Scientist: The target is bacterial large ribosomal subunit protein uL18: MAKTTSGLNQRKRRHIRVRKKVAGTSDRPRLSVFRSANHIYAQVIDDDNGNTIASASTVEADINQQKDGKTKVEIAAIVGKLAGERATEKGVNKVVFDRAGFKYHGRVKALAEGARKAGLDF

The starting design is a 67-residue minibinder: GEEEEEEAAERDAAEIYEFFKKNFARMPKAMETFLEQQIERAGSPALKRALKRLLDESIEYQRRRRQ

The two are predicted to dock like this:
């Protein structure tokens, strides 16, 4: 809405952060979540290098094989656990959790709890 | 069947693309690495094709921004 004349003044405000950002490091990467209507994705990100160390999501064949009789919340926990296991295989044990603007409940909470069960400390 | 799988794959890729536009434009290498991993693990050829198209578009978008 209001994208006409006021747009010129908003150019000066682009340096203002729209929301608080969580940052990771190579020593303590960032566990980030992306949730869509039908899927959930987890990434373990090294913000120092700008790379994804490990990831997991509901689009993977292995996860689809486990969907029988499970709720989306239960599947999210499995995704979180798998992401955590893959991160641990890469030598990552400590992360900072970034809910990426999603509320900490439901599938996002279940993903985080699954990652903790895999051994991630956060 | 097969038509439903391709339509679902296109919806999934479109949701990822919208998220990329909004939330990952600041970290293009992390998104590219994420997409590469998901392409490798995706359960259907239709989804692999959709994700690969998204990856190619993301790379081209970032190249144009640098120019």
């Amino acid at each position: 809405m209001a994208k006409t004349t006021s747009g010129l003044n908003q150019r000066k405000r682009r340096h203002i952060r729209v929301r608080k950002k969580v940052a990771g490091t190579s020593d303590r990467p960032r566990l980030s979540v992306f949730r869509s209507a039908n899927h959930i994705y987890a990434q373990v990100i090294d913000d120092d290098n700008g790379n994804t160390i490990a990831s997991a999501s509901t689009v993977e064949a292995d996860i689809n094989q486990q969907k029988d009789g499970k709720t989306k919340v239960e599947i999210a926990a499995i995704v979180g656990k798998l992401a955590g296991e893959r991160a641990t295989e890469k030598g990552v044990n400590k992360v900072v959790f970034d809910r990426a603007g999603f509320k900490y409940h439901g599938r996002v909470k279940a993903l985080a709890e699954g990652a903790r069960k895999a051994g991630l400390d956060f | 069947g097969e038509e439903e799988e391709e339509e679902a794959a296109e919806r999934d890729a479109a949701e990822i693309y919208e998220f990329f536009k909004k939330n990952f434009a600041r970290m293009p290498k992390a998104m590219e690495t994420f997409l590469e991993q998901q392409i490798e693990r995706a359960g259907s050829p239709a989804l692999k094709r959709a994700l690969k198209r998204l990856l190619d578009e993301s790379i081209e978008y970032q190249r144009r921004r640098r120019q």

Where do they meet?

Colleague: The binder's first two helices lie across the target's strands, covering target Phe34, Tyr41 and Gln43 and hydrogen bonding along target Gly50 to Glu60. Its third helix touches target Val59. All structures and mutation effects here are computed, not measured.

Scientist: What does N23R do in the binder's first helix?

Colleague: It is predicted to boost binding greatly, and is kept. Asn23 has no steady contact, whereas arginine forms a salt bridge with target Asp98 and rests against target Ala100. These gains apparently outweigh the like charge of nearby target Arg30.

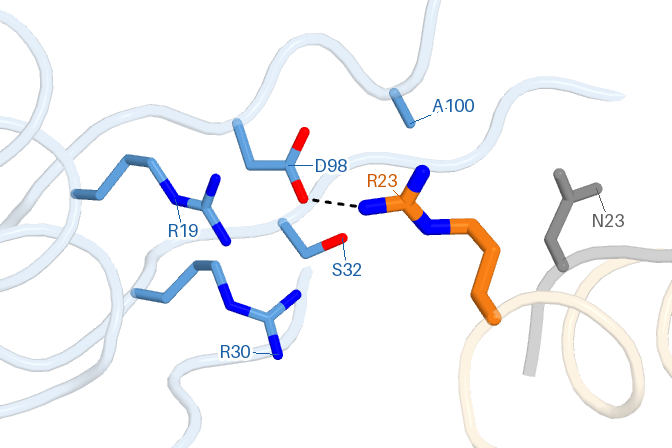
N23R by target Arg19, Arg30, Asp98 and Ala100, with the old side chain gray, the new one orange and target residues blue. Only one of the repeated predictions is pictured each time, with dashes for its possible hydrogen bonds; the text goes by what most predictions agree on, which may be fewer bonds.

Scientist: Building on that, what about K29V in the second helix?

Colleague: This mutant is a far poorer predicted binder and is dropped. Both side chains touch target Asn51, but binder Thr33 and Gln37 lose hydrogen bonds to the target Thr52 backbone. Valine, a weak helix former, may shift this helix.

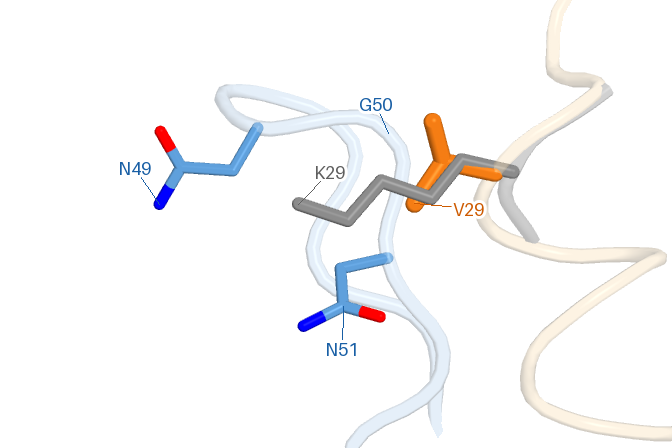
K29V near target Asn49, Gly50 and Asn51.

Scientist: And E15K in the first helix?

Colleague: It underperforms badly in silico. Glutamate grazes target Phe34, Ser36 and Ala37, and lysine grazes only the first. Such faint contacts don't explain the loss.

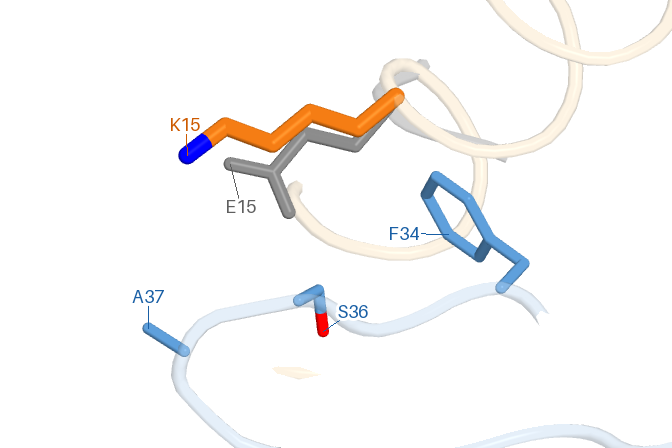
E15K beside target Phe34, Ser36 and Ala37.

Scientist: How does R41E fare, late in the second helix?

Colleague: The calculation strongly disfavors it. Arginine lies against target Glu60 and Arg86, while the mutant cannot be placed reliably. Repulsion from target Glu60 is one possible cause.

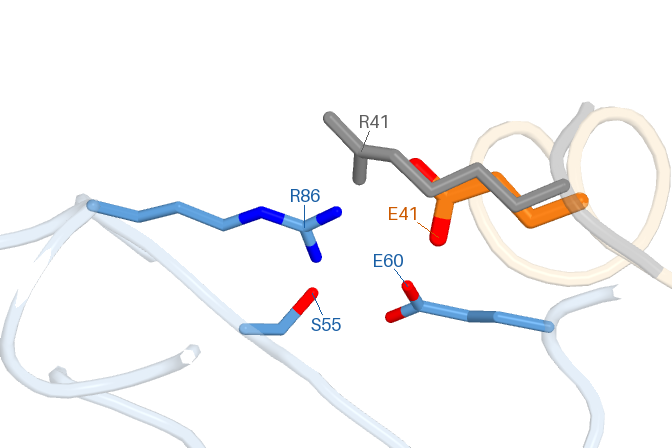
The site of R41E, with target Ser55, Glu60 and Arg86.

Scientist: What about F20I in the first helix?

Colleague: It is predicted to bind much worse. The phenylalanine ring sits against target Phe34 and Gln43, and with isoleucine the binder's position becomes uncertain. A shorter, branched side chain probably cannot cover that surface.

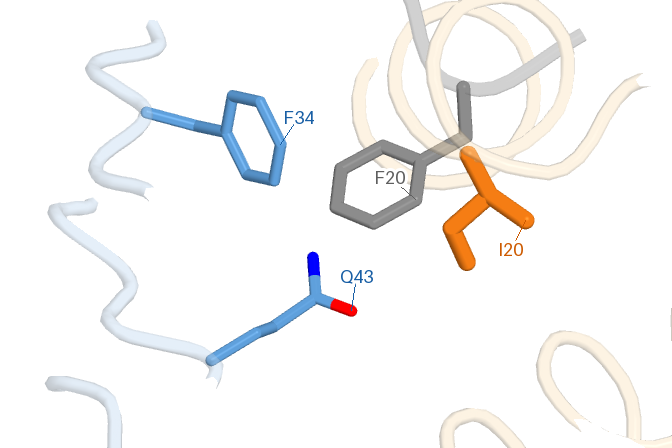
The site of F20I, with target Phe34 and Gln43.

Scientist: And A30V, early in the second helix?

Colleague: It is a far better predicted binder, and joins N23R in the best design so far. Valine keeps alanine's backbone hydrogen bonds to target Gly50 and Thr52 and its contact with Asn51, while adding packing against target Ile45 and Gly50. Its extra methyl groups seem to fill a small hydrophobic gap.

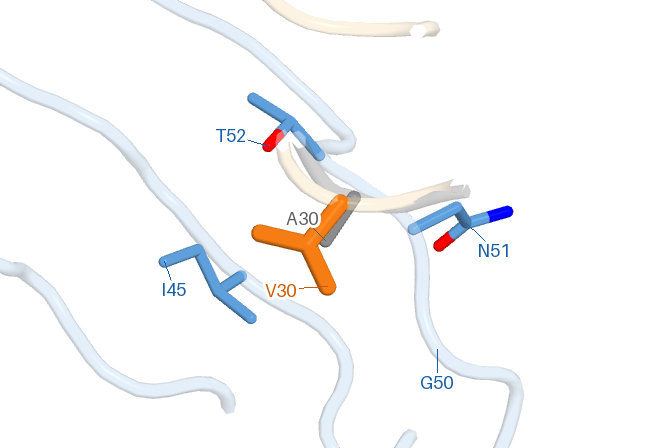
A30V among target Ile45, Gly50, Asn51 and Thr52.

Scientist: What does E15K do in this double mutant?

Colleague: Again it is predicted to diminish binding sharply. Here glutamate rests on target Ser36, while lysine only brushes target Phe34. Losing in both backgrounds suggests that the charge reversal itself is unwelcome.

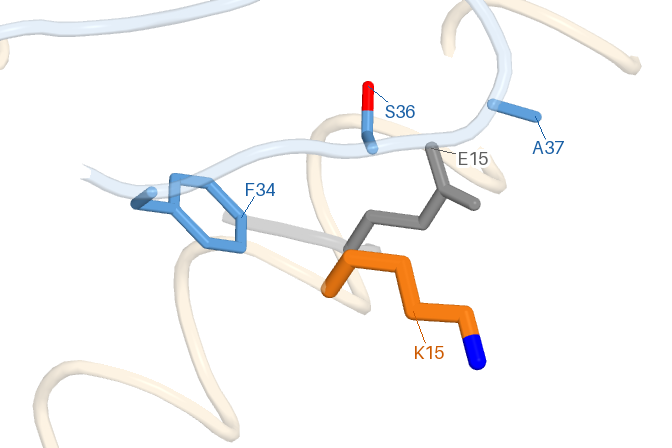
E15K near target Phe34, Ser36 and Ala37.

Scientist: How about M27Q, in the loop between the first two helices?

Colleague: It underperforms the best design so far in silico. Methionine's packing against target Gly50 gives way to a hydrogen bond with target Asp47, which may not repay the cost of taking polar groups out of water.

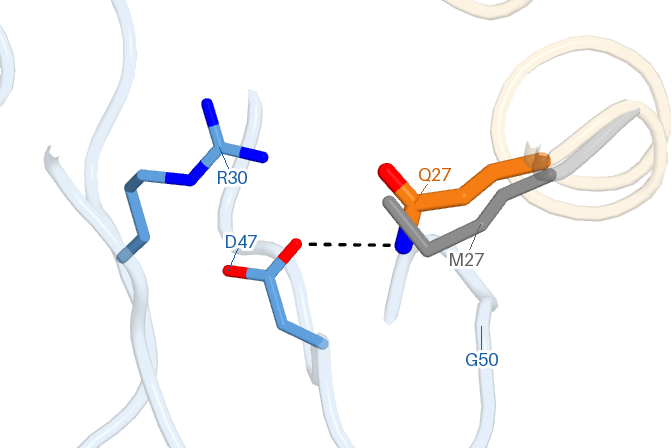
M27Q with target Arg30, Asp47 and Gly50.

Scientist: And K29Y in the second helix?

Colleague: It is heavily disfavored by the calculation. Lysine now only skims the target, whereas tyrosine lies against target Gly50 and Asn51, but binder Met27 and Glu15 lose contacts. With valine also losing here, lysine may suit this position for reasons the direct contacts don't show.

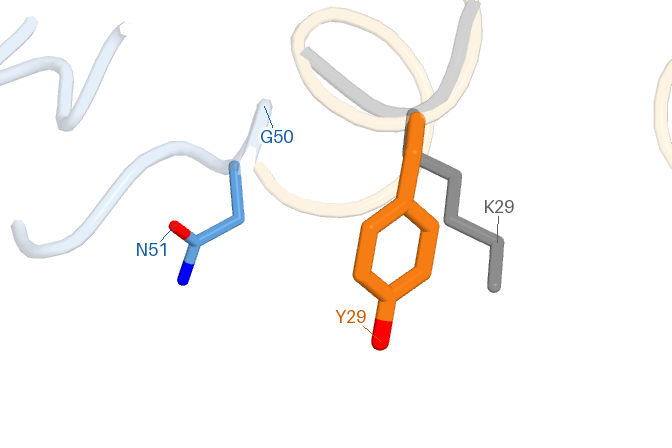
K29Y beside target Gly50 and Asn51.

Scientist: What does Q37N do, farther along that helix?

Colleague: It is predicted to bind far worse. Glutamine hydrogen bonds to the backbone of target Thr52 and to both backbone and side chain of target Ser55, and touches target Ala54. Asparagine, one carbon shorter, keeps only the Ser55 side-chain bond, so reach appears essential.

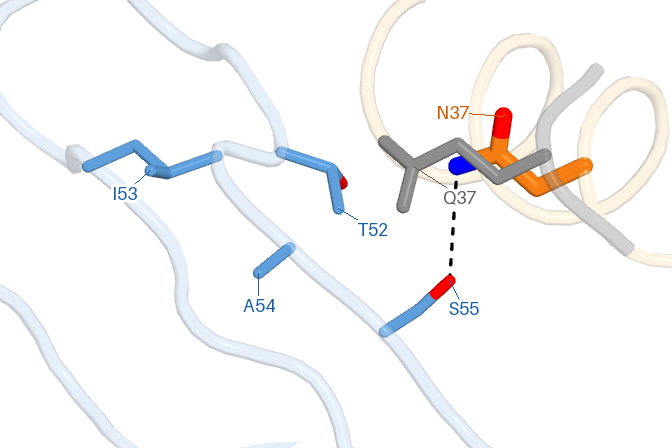
Q37N along target Thr52, Ile53, Ala54 and Ser55.

Scientist: And A42R, in the loop after that helix?

Colleague: It is a much poorer predicted binder. Both residues make only glancing contact around target Glu60 and Ala61. Binder Phe19, Phe24 and Met27 lose contacts elsewhere, hinting at a shifted fit, but the local cause is unclear.

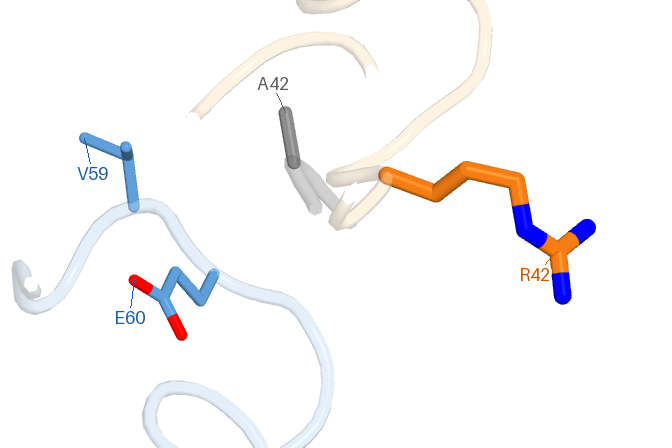
A42R near target Val59 and Glu60.

Scientist: What about Q38M in the second helix?

Colleague: It underperforms by a wide margin in silico. Glutamine hydrogen bonds to target Ser55, Ser57 and Glu60, whereas methionine leans on target Tyr41 and Val59. Nonpolar contact seems a poor substitute for that polar network.

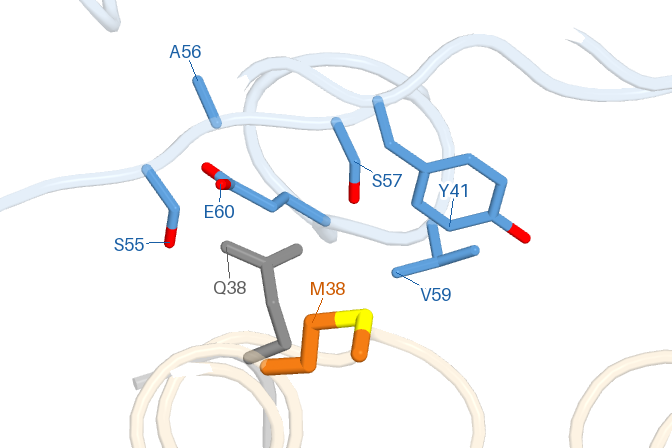
Q38M among target Tyr41, Ser55, Ser57, Val59 and Glu60.

Scientist: How does R23K fare in the first helix?

Colleague: It is predicted to diminish binding. Lysine loses the salt bridge to target Asp98 and scarcely reaches target Ala100. Asparagine also lacks that bridge, so arginine's length and forked tip probably matter beyond charge alone.

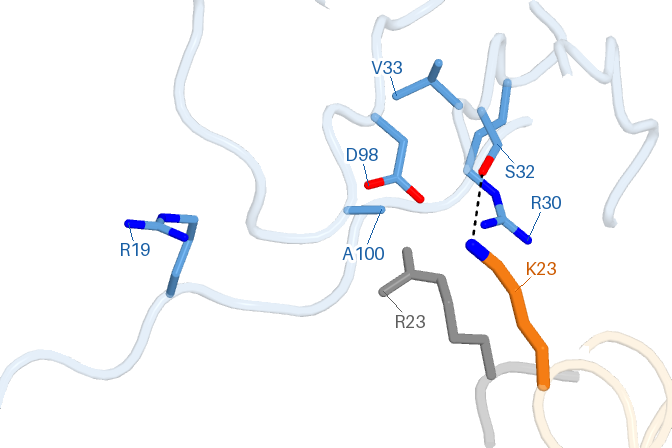
R23K with target Arg19, Arg30, Asp98 and Ala100.

Scientist: And L47F in the third helix?

Colleague: The calculation disfavors it. Either residue touches target Val59, but binder Phe19 and Arg23 lose their packing against target Ala100. The bulky ring may nudge the binder aside.

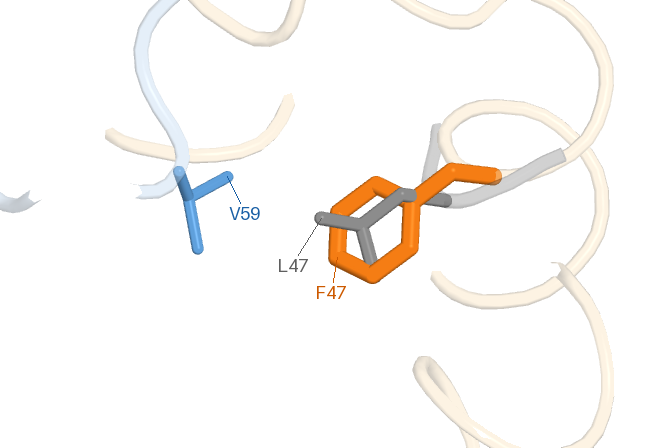
L47F beside target Val59.

Scientist: What does R41F do in the second helix?

Colleague: Predicted binding is about unchanged, so arginine stays. Phenylalanine preserves the packing against target Glu60 and Arg86 and the backbone hydrogen bond to target Ala61. Positive charge thus seems dispensable here, although glutamate is poorly tolerated.

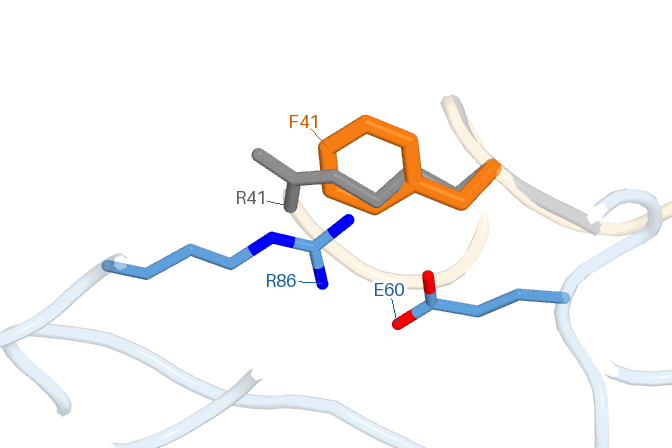
R41F by target Glu60 and Arg86.

Scientist: How about F19D in the first helix?

Colleague: It is predicted to bind much worse. The ring's contacts with target Phe34 and Ala100 are exchanged for hydrogen bonds to target Ser36 and Tyr41. Those probably cannot offset lost packing and a charge placed beside a hydrophobic patch.

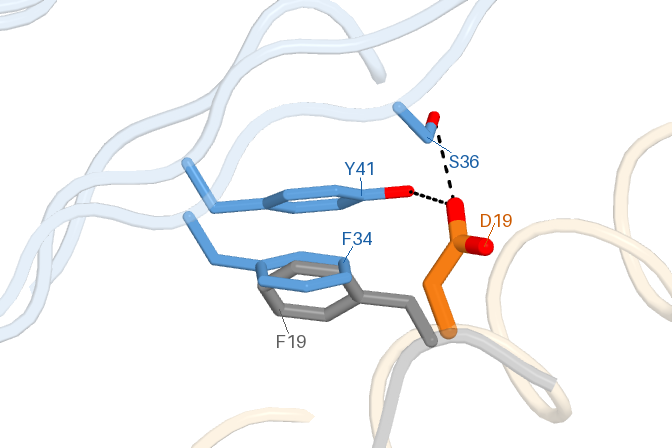
F19D near target Phe34, Ser36 and Tyr41, with the old binder laid onto the new pose.

Scientist: And L47K in the third helix?

Colleague: It is roughly level with the best design so far in silico, and leucine stays. Lysine also touches target Val59, presumably through its flexible carbon chain, which may fit more easily than phenylalanine's ring.

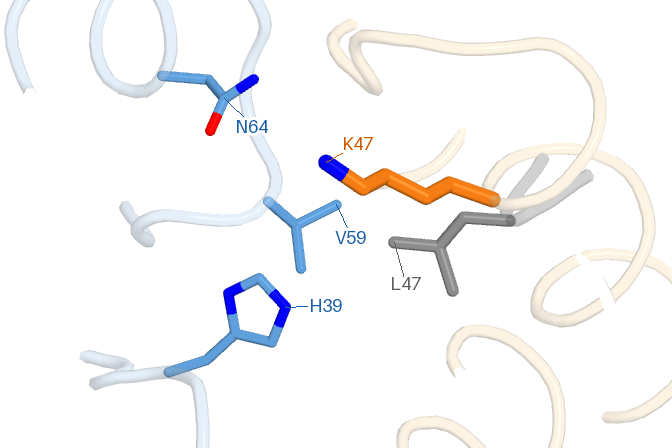
L47K with target His39, Val59 and Asn64.

Scientist: Which design is best overall?

Colleague: The one carrying N23R and A30V, a far better predicted binder than the start, with a confidently modelled interface: GEEEEEEAAERDAAEIYEFFKKRFARMPKVMETFLEQQIERAGSPALKRALKRLLDESIEYQRRRRQ

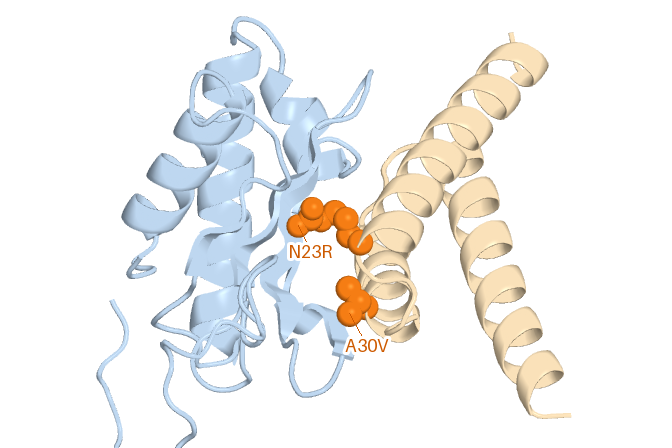
The whole final complex, with the target pale blue, the binder pale orange and the N23R and A30V side chains as orange spheres.

Scientist: So what does this target want from a binder?

Colleague: The predictions favor arginine at binder position 23 to reach target Asp98, and valine at 30 to meet target Ile45 while the backbone bonds to target Gly50 and Thr52. They favor aromatic rings at binder 19 and 20 over the patch around target Phe34 and Gln43, and glutamines at 37 and 38 for the hydrogen bonds around target Ser55.

Binder position 41 accepts arginine or phenylalanine but not glutamate, and 47 accepts leucine or lysine more readily than phenylalanine. Binder Glu15, Lys29 and Ala42 are better left as they are, despite their sparse contacts. Above all, the predictions argue against shortening side chains that reach polar partners, trading hydrophobic packing for hydrogen bonds at binder 19 or 27, or making the reverse trade at 38.